Designing a minibinder against a TerB family protein

The target is a TerB family tellurite resistance protein from Pseudomonadota.

Target sequence: MHPIHDVDVLLLLACSLAAKRRPADATGIMAAIDLVQGNIPAEDKLVDAFARLGRAGLIVGEEDAVSLTAAAESLIGSLPKKGENDQRLFELRGLLGAYQPAGEAPAVEVSAESLRAALLAHRAAAKGAGKNLLVPKPRPETTQARPGQRQRKPMPKQRKR

Starting binder sequence: SYEDQIERYFYRMEQIAANNPENKRRLFKLYIIYRKVGNSEEKKKYLVELLKINHEEMKAAAQ

Computed backbone of the complex, before any changes:
């Protein structure tokens, strides 16, 4: 696919990490981007990258989740299993340069507002994890609460600005 | 824009380096620099010049 934007490479790798077990939500993708590099791209650049990767037939969006296509899984599977994220990004960029889409697929549409909310949710969860290290016991909800929250976190509905 | 130039240089140099381990190592070092420029237009301008020089050196080495 041409041209290759750096944000496309980052987003594709992040989606592959976030979607290992099930399709990834935006918060999981933001967490994966942060894990891969400590610099998260601006939301508008990510919006464009989602659209480009969708049109290239590398990701699909369904409801609130993103998954990889077979073509994307093949590219990711070609990467070294070991190595730093910088090495994997570099190799993936080369593979994307040679990649020929079979045709134009639907863009994956994600709003800048939902990406910002996902970023804030990711950062709030990371702070909560650090705060939980200071509290050695979990606080089980007693009578009124049910352990309904599994490994999946709901999208936050905080209005900060 | 400098970003467009950077991406075009990486695309071309990746083709040259595909089966040349020395050129791949050189290009990877440039890629690490690129990941550190962030939003700085001054650093992007510097990187464009660095890519230009290395692109010519990689073409010569591939002949």
């Amino acid at each position: 696919m041409h041209p290759i934007h750096d944000v496309d490479v980052l987003l594709l790798l992040a989606c592959s990490l976030a979607a290992k077990r099930r399709p990834a939500d935006a918060t999981g993708i933001m967490a994966a981007i942060d894990l891969v590099q400590g610099n998260i791209p601006a939301e508008d650049k990510l919006v464009d990258a989602f659209a480009r990767l969708g049109r290239a037939g590398l990701i699909v969006g369904e409801e609130d989740a993103v998954s990889l296509t077979a073509a994307a899984e093949s590219l990711i599977g070609s990467l070294p299993k070991k190595g730093e994220n910088d090495q994997r990004l570099f190799e993936l960029r080369g593979l994307l340069g040679a990649y020929q889409p079979a045709g134009e697929a639907p863009a994956v549409e994600v709003s800048a507002e939902s990406l910002r909310a996902a970023l804030l949710a990711h950062r709030a969860a990371a702070k909560g994890a650090g705060k939980n290290l200071l509290v050695p016991k979990p606080r089980p909800e007693t009578t009124q609460a049910r352990p309904g929250q599994r490994q999946r976190k709901p999208m936050p509905k905080q209005r900060k600005r | 824009s400098y970003e467009d130039q950077i991406e075009r240089y990486f695309y071309r140099m990746e083709q040259i380096a595909a089966n040349n381990p020395e050129n791949k190592r050189r290009l990877f070092k440039l890629y690490i620099i690129y990941r550190k420029v962030g939003n700085s237009e001054e650093k992007k301008k510097y990187l464009v010049e660095l890519l230009k020089i290395n692109h010519e050196e990689m073409k010569a080495a591939a002949q």

All structures and changes in binding described here are computed predictions, not measurements.

1. How does Y11L + Y34H compare with the starting design, the first reference? It ranks worse. In the reference, binder Tyr11 on helix 1 lies against target His2 and Gly97, and binder Tyr34 on helix 2 rests on target Asp6. The mutant cannot be placed reliably on the target, so its contacts are unknown. Either tyrosine, or both, may supply a broad surface that the smaller replacement lacks.

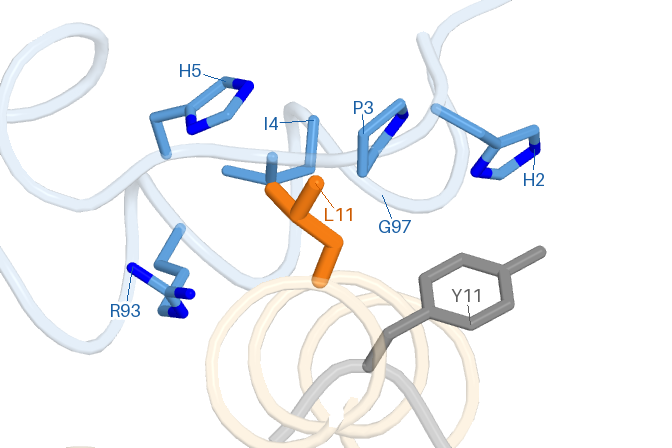
Y11L, overlaid on the reference pose near target His2, Ile4 and Gly97, with the old side chain gray, the new one orange and target residues blue. Throughout, dashed lines are the polar contacts of just the one model drawn; the text follows the consensus of the predictions, so the two can differ.

2. What does E7D + K24R do? It ranks about the same and is not kept. On binder helix 1, Glu7 hydrogen-bonds to target His5 and the Asp6 backbone, whereas the shorter Asp7 forms a salt bridge with target Arg93. On helix 2, binder Arg24 preserves lysine's salt bridge to target Glu91 but loses its contact with Phe90. Binder Arg35 also gains a salt bridge to target Asp6, and these exchanges may roughly cancel.

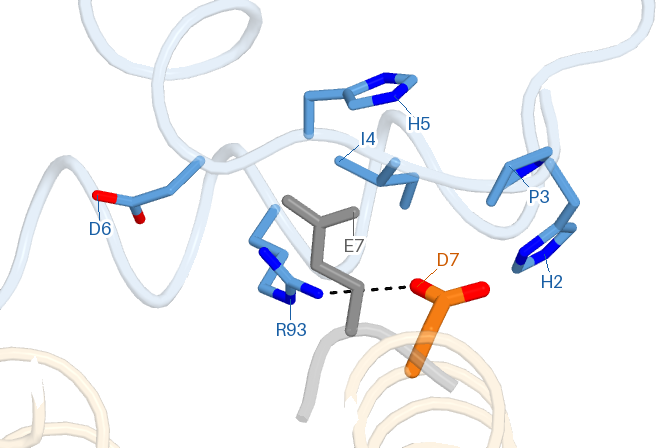
E7D beside target His5, Asp6 and Arg93.

3. How does L27K + Y34H fare? This mutant ranks far worse, and no dependable complex is predicted. Both substitutions lie on binder helix 2, where Leu27 meets target Phe90 and Tyr34 meets target Asp6. Placing a charged lysine against a nonpolar ring is plausibly costly, but Y34H may share the blame.

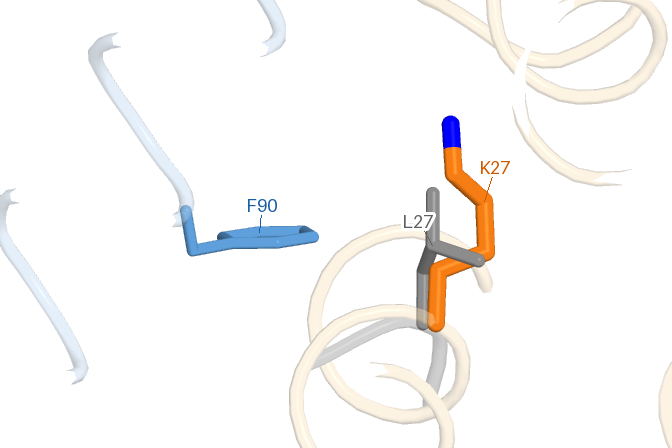
L27K next to target Phe90.

4. What happens with F10I? The design ranks far worse. Binder Phe10, on helix 1, only grazes target Arg93, and the mutant has no trustworthy placement. So light a contact does not explain the drop. The ring may support the binder's own fold, or the beta-branched isoleucine may sit poorly in this helix.

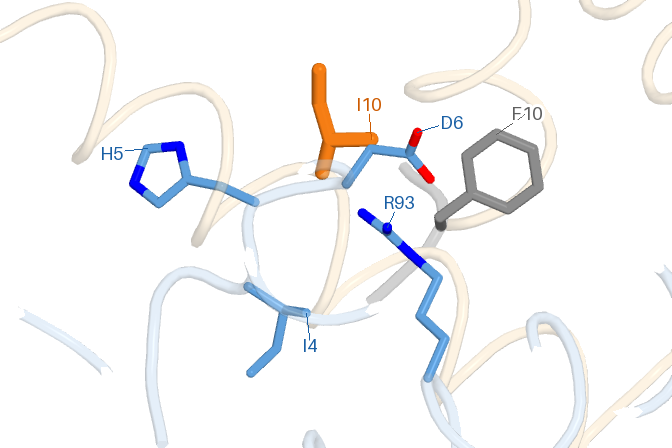
F10I, overlaid on the reference pose near target Ile4, His5, Asp6 and Arg93.

5. Where does L27W + Y34N + R35H rank? Far worse than the reference, with its position on the target unresolved. Along binder helix 2, the original Leu27 contacts target Phe90 and Tyr34 contacts target Asp6. Binder Arg35 hydrogen-bonds to target Gln37, pairs with Asp86 and leans on Leu89. Tryptophan may be too bulky, and asparagine and histidine too short, but their effects cannot be separated.

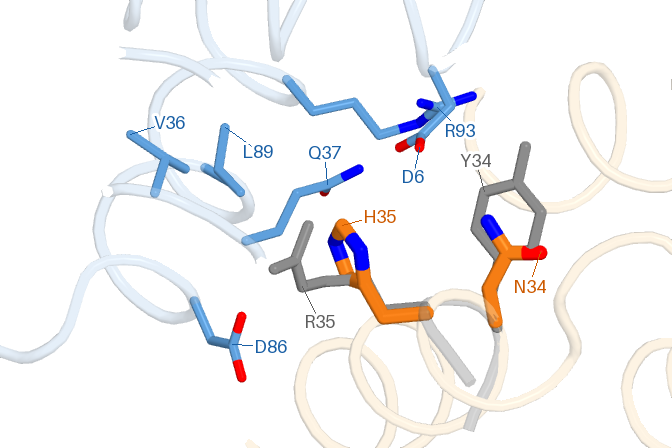
R35H and Y34N, overlaid on the reference pose near target Asp6, Gln37, Asp86 and Leu89.

6. What is the effect of E7D alone? The ranking is essentially unchanged, and binder Glu7 stays. Aspartate gives up the hydrogen bonds to target His5 and the Asp6 backbone, and only brushes Ile4, His5 and Arg93. Binder Arg35 again picks up a salt bridge with target Asp6. Either that compensates, or the lost bonds contribute little.

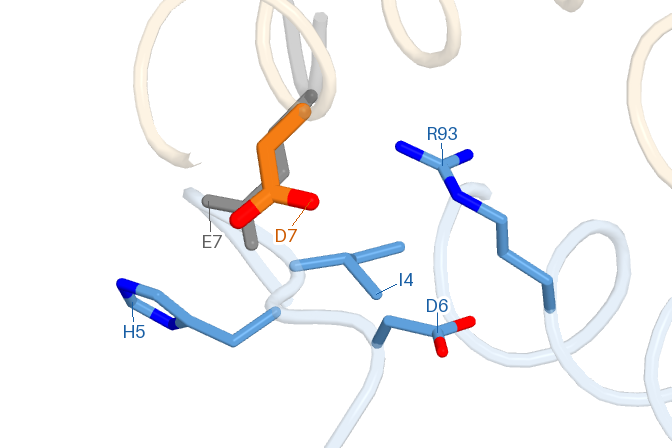
E7D among target Ile4, His5, Asp6 and Arg93.

7. How does the design respond to R8E? It ranks far better, and this mutant becomes the reference. Arg8 on binder helix 1 has no lasting contact with the target, while Glu8 hydrogen-bonds to target His2. The neighboring binder Glu7 also gains a backbone hydrogen bond with target Arg93. A carboxylate is a good acceptor for a histidine NH, so the charge reversal probably helps secure helix 1 against the target's N-terminal loop.

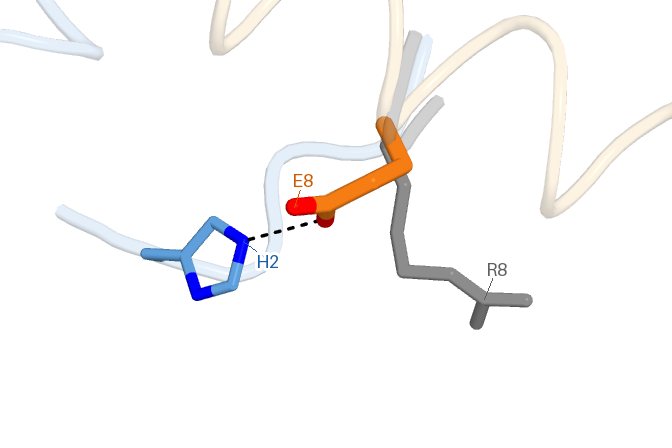
R8E next to target His2.

8. What comes of Y31H? It ranks far worse. In the reference, Tyr31 on binder helix 2 nestles against target Leu89 and Phe90, while the histidine mutant yields no convincing bound arrangement. A smaller, more polar ring is probably a poor match for this hydrophobic patch.

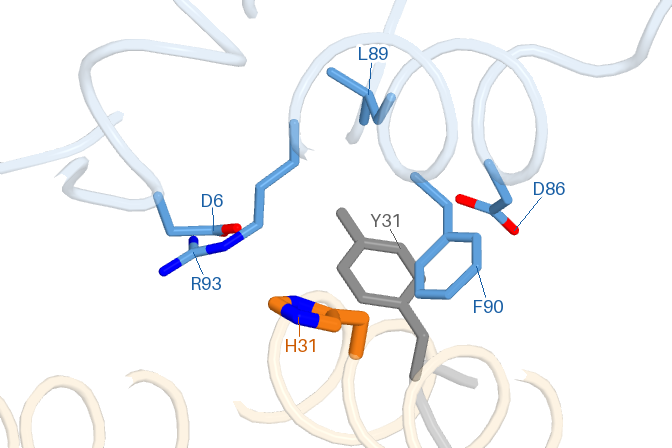
Y31H with target Leu89, Phe90 and surrounding residues.

9. How does F10V + Y11N + Y34I compare? It ranks worse. On helix 1, binder Val10 still touches target Arg93. Binder Asn11 trades tyrosine's contacts with target His2 and Gly97 for contact with Ile4 and hydrogen bonds to the Ile4 backbone and Arg93. On helix 2, binder Ile34 loses tyrosine's hydrogen bond and contact with target Asp6. Among other shifts, binder Glu8 lets go of target His2, while binder Glu3 pairs with target Lys45. The new interactions apparently fail to cover the losses, though no single substitution can be blamed.

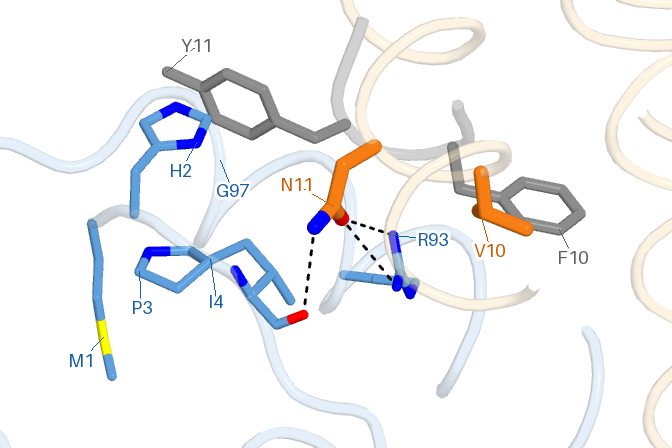
Y11N and F10V near target His2, Ile4, Arg93 and Gly97.

10. What does E14Q + Q15K do? The pair ranks worse. On binder helix 1, Glu14 forms a salt bridge with target Arg93 and touches Gly94. Neutral Gln14 instead lies against target Phe90 and Arg93 and hydrogen-bonds to the Phe90 backbone. Binder Gln15 skims target Gly97 and Ala98, whereas Lys15 finds no stable partner. The lost charge pair may go uncompensated in this mutant, but the contacts do not settle the cause.

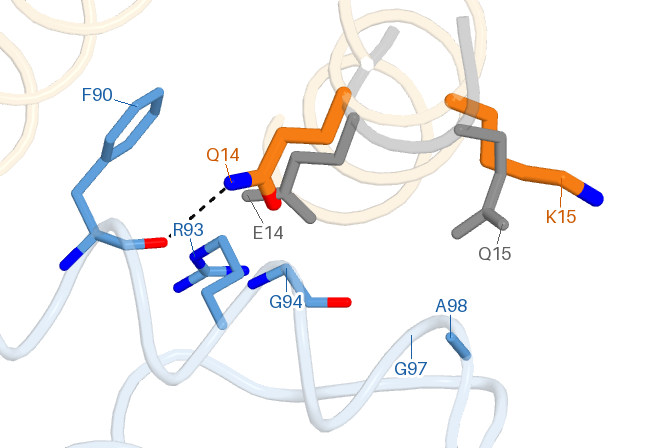
E14Q and Q15K alongside target Phe90, Arg93, Gly94, Gly97 and Ala98.

11. Where does E14Q + G38R rank? Better than the reference, and both substitutions are carried forward. Binder Gln14 gives up the salt bridge but hydrogen-bonds to the backbones of target Phe90 and Gly94, fitting against both and Arg93. An amide can donate to backbone carbonyls, as a carboxylate cannot. On helix 2, binder Arg38 just reaches target Gln37 and Asn39, where glycine has no steady partner. Binder Glu7 gains contact with target Asp6, and binder Arg35 loses its packing against target Gln37. Either substitution, or both, could account for the gain.

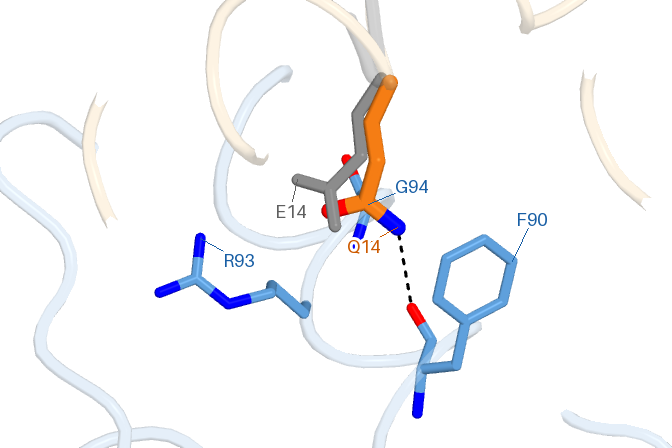
E14Q beside target Phe90, Arg93 and Gly94.

12. How does Q15K + N23A + I32V fare? It ranks better and becomes the reference. Binder Lys15 now hydrogen-bonds to the backbone of target Gly97, which glutamine only grazes. On binder helix 2, neither Asn23 nor Ala23 engages the target, and Val32 loosens isoleucine's contact with target Asp86. Binder Arg35 settles back against target Gln37. The new bond may help, as may alanine's preference for helices, but neither is isolated, and Q15K also appears in the lower-ranked mutant 10.

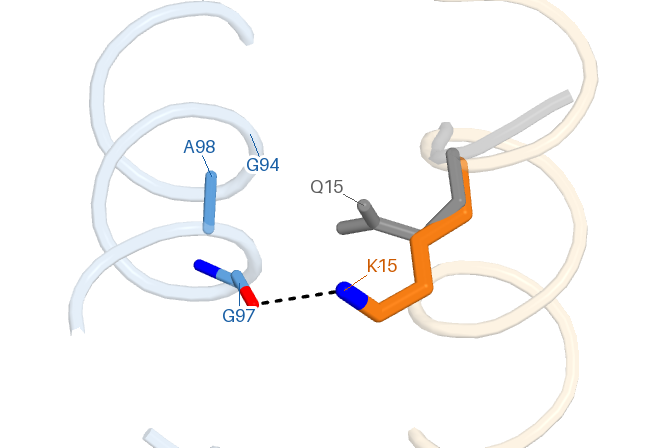
Q15K near target Gly94, Gly97 and Ala98.

13. What does E7D do in this background? It ranks level with the reference and is not adopted. Binder Asp7 loses the hydrogen bonds to target His5 and Asp6, but lies against Ile4, His5 and Arg93 and forms a salt bridge with Arg93. Target Asp6 changes partners, losing a hydrogen bond from binder Tyr34 while gaining one from Tyr31 and a salt bridge from Arg35. This polar network seems able to rearrange around either acid.

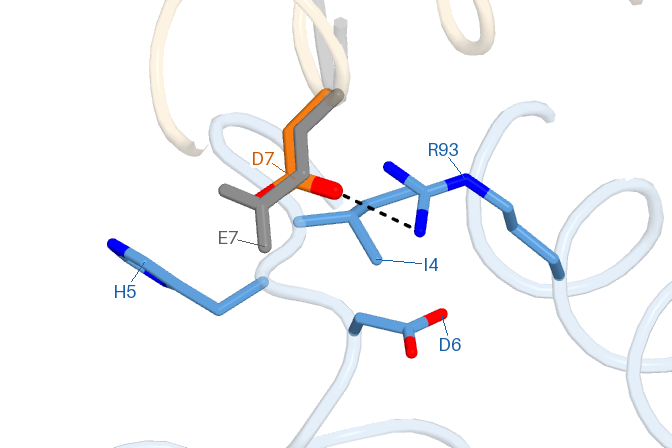
E7D with target Ile4, His5, Asp6 and Arg93.

14. What is the effect of F28L? The ranking hardly moves, so binder Phe28 stays. From helix 2, its ring covers target Asp86, Gln87 and Phe90, while leucine retains Gln87 and Phe90. A smaller hydrophobic side chain appears sufficient, suggesting that the extra reach to target Asp86 matters little.

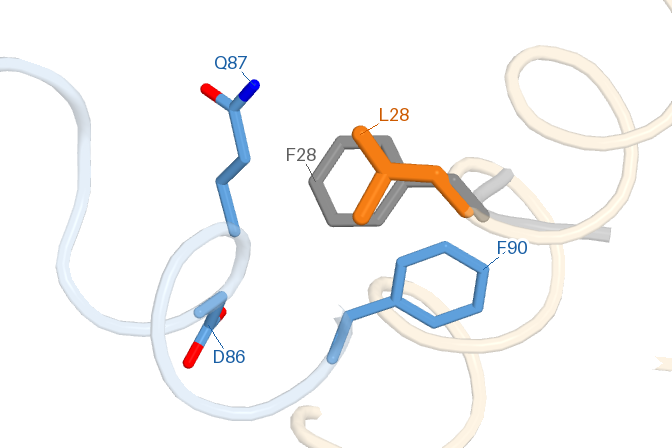
F28L facing target Asp86, Gln87 and Phe90.

15. How does K15H compare? It ranks about the same and is set aside. Binder His15 keeps lysine's hydrogen bond to the backbone of target Gly97 and also rests against that residue. Elsewhere on helix 1, binder Glu3 loses its salt bridge to target Lys45, and binder Glu7 its packing against target Asp6. Either hydrogen-bond donor seems to serve at position 15.

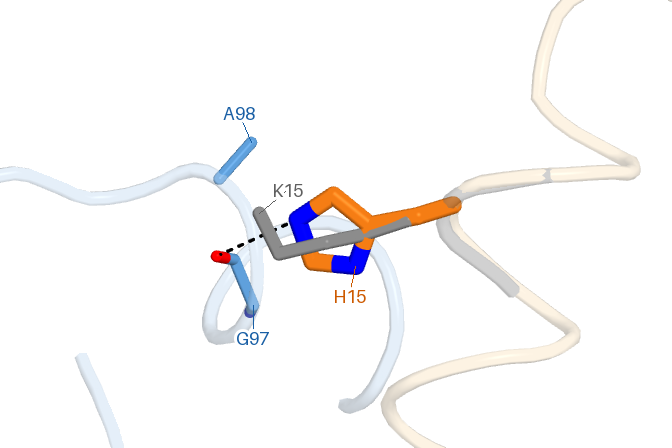
K15H beside target Gly97 and Ala98.

16. What happens with D4T + Y31F? The mutant ranks on a par with the reference, which stands. Neither Asp4 nor Thr4 on binder helix 1 makes a sustained contact. Binder Phe31 meets target Leu89 and Phe90 just as tyrosine does. Together with the large drop for Y31H, this suggests that the hydrophobic ring matters and the hydroxyl is dispensable.

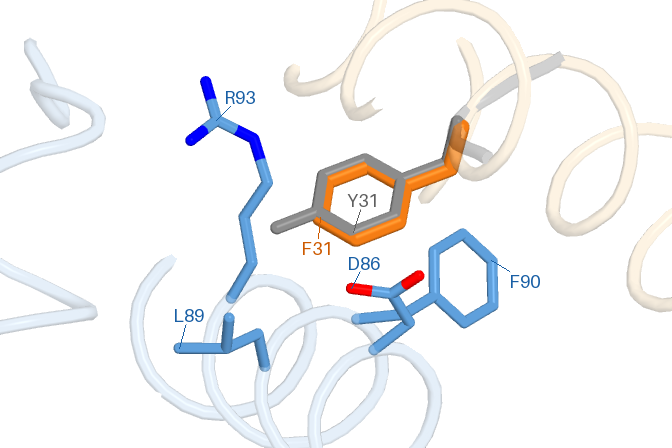
Y31F near target Asp86, Leu89, Phe90 and Arg93.

17. Where does A62S rank? Roughly level with the reference, so alanine is retained. Position 62 lies on binder helix 3, near the C-terminus, and neither side chain engages the target. A small change outside the interface probably has little to act on.

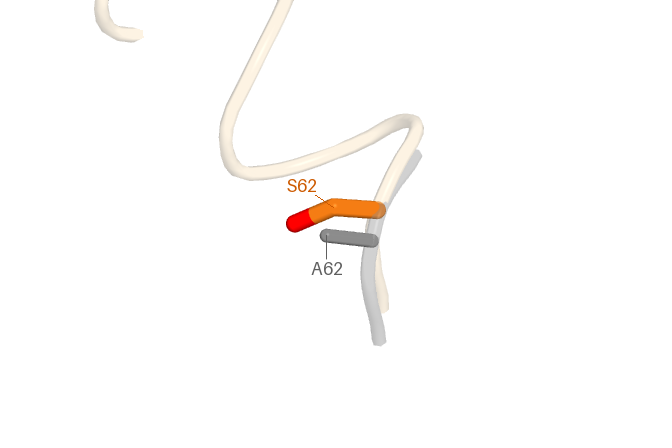
A62S, with no target residue close enough to be drawn.

18. How does E3Q + L27Y + R35D fare? It ranks far worse and has no reliable binding geometry. In the reference, binder Glu3 on helix 1 pairs with target Lys45, though it also sits near the like-charged Asp6. On helix 2, binder Leu27 contacts target Phe90, and binder Arg35 bonds with target Gln37 and Asp86. Aspartate at 35 would plausibly repel that target acid, but the neutral Gln3 and bulkier Tyr27 in the binder may also contribute.

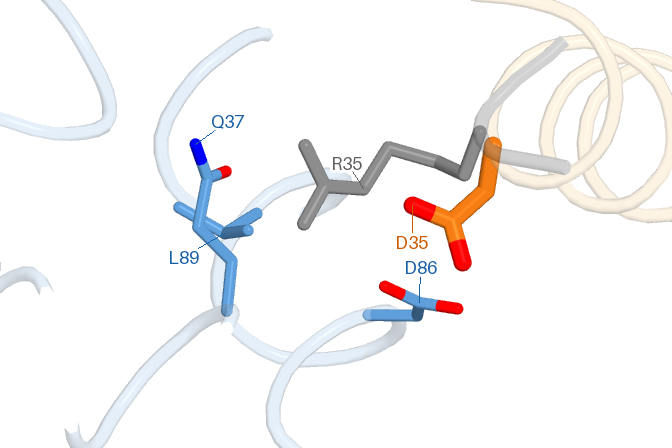
R35D, overlaid on the reference pose near target Gln37, Asp86 and Leu89.

The best design overall is mutant 12, which carries R8E + E14Q + Q15K + N23A + I32V + G38R. It ranks far better than the start, and its interface is predicted with confidence.

Its sequence: SYEDQIEEYFYRMQKIAANNPEAKRRLFKLYVIYRKVRNSEEKKKYLVELLKINHEEMKAAAQ

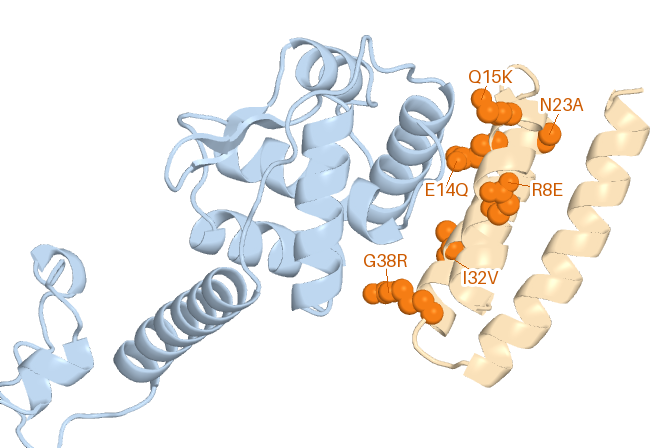
The whole final complex, with the target pale blue, the binder pale orange and the side chains that differ from the start as orange spheres.

What does this target want from a binder? The predictions favor hydrophobic side chains on target Leu89 and Phe90, surrounded by polar partners. Binder helix 2 supplies that center through Leu27, Phe28 and Tyr31, with leucine tolerated at 28 and phenylalanine at 31. Around it, binder Lys24 pairs with target Glu91, binder Tyr34 hydrogen-bonds to target Asp6, and binder Arg35 engages target Gln37 and Asp86. In the final model, binder Arg38 also hydrogen-bonds to target Asn39.

On binder helix 1, the clearest predicted preference is for glutamate at 8, facing target His2. The binder's Phe10 ring lies on target Arg93, and its Tyr11 ring on target His2, Ile4 and Gly97. Hydrogen-bond donors at binder positions 14 and 15 reach the target backbone at Phe90, Gly94 and Gly97, although Gln14 and Lys15 rank better only in company with other substitutions. Either acid serves at binder position 7.

The predictions argue against isoleucine at binder position 10, histidine at 31 and a return to arginine at 8. With less certainty, because these substitutions come in combinations, they also disfavor a charged or bulky residue at 27, the loss of tyrosine at 11 or 34, and a shorter or acidic side chain in place of binder Arg35.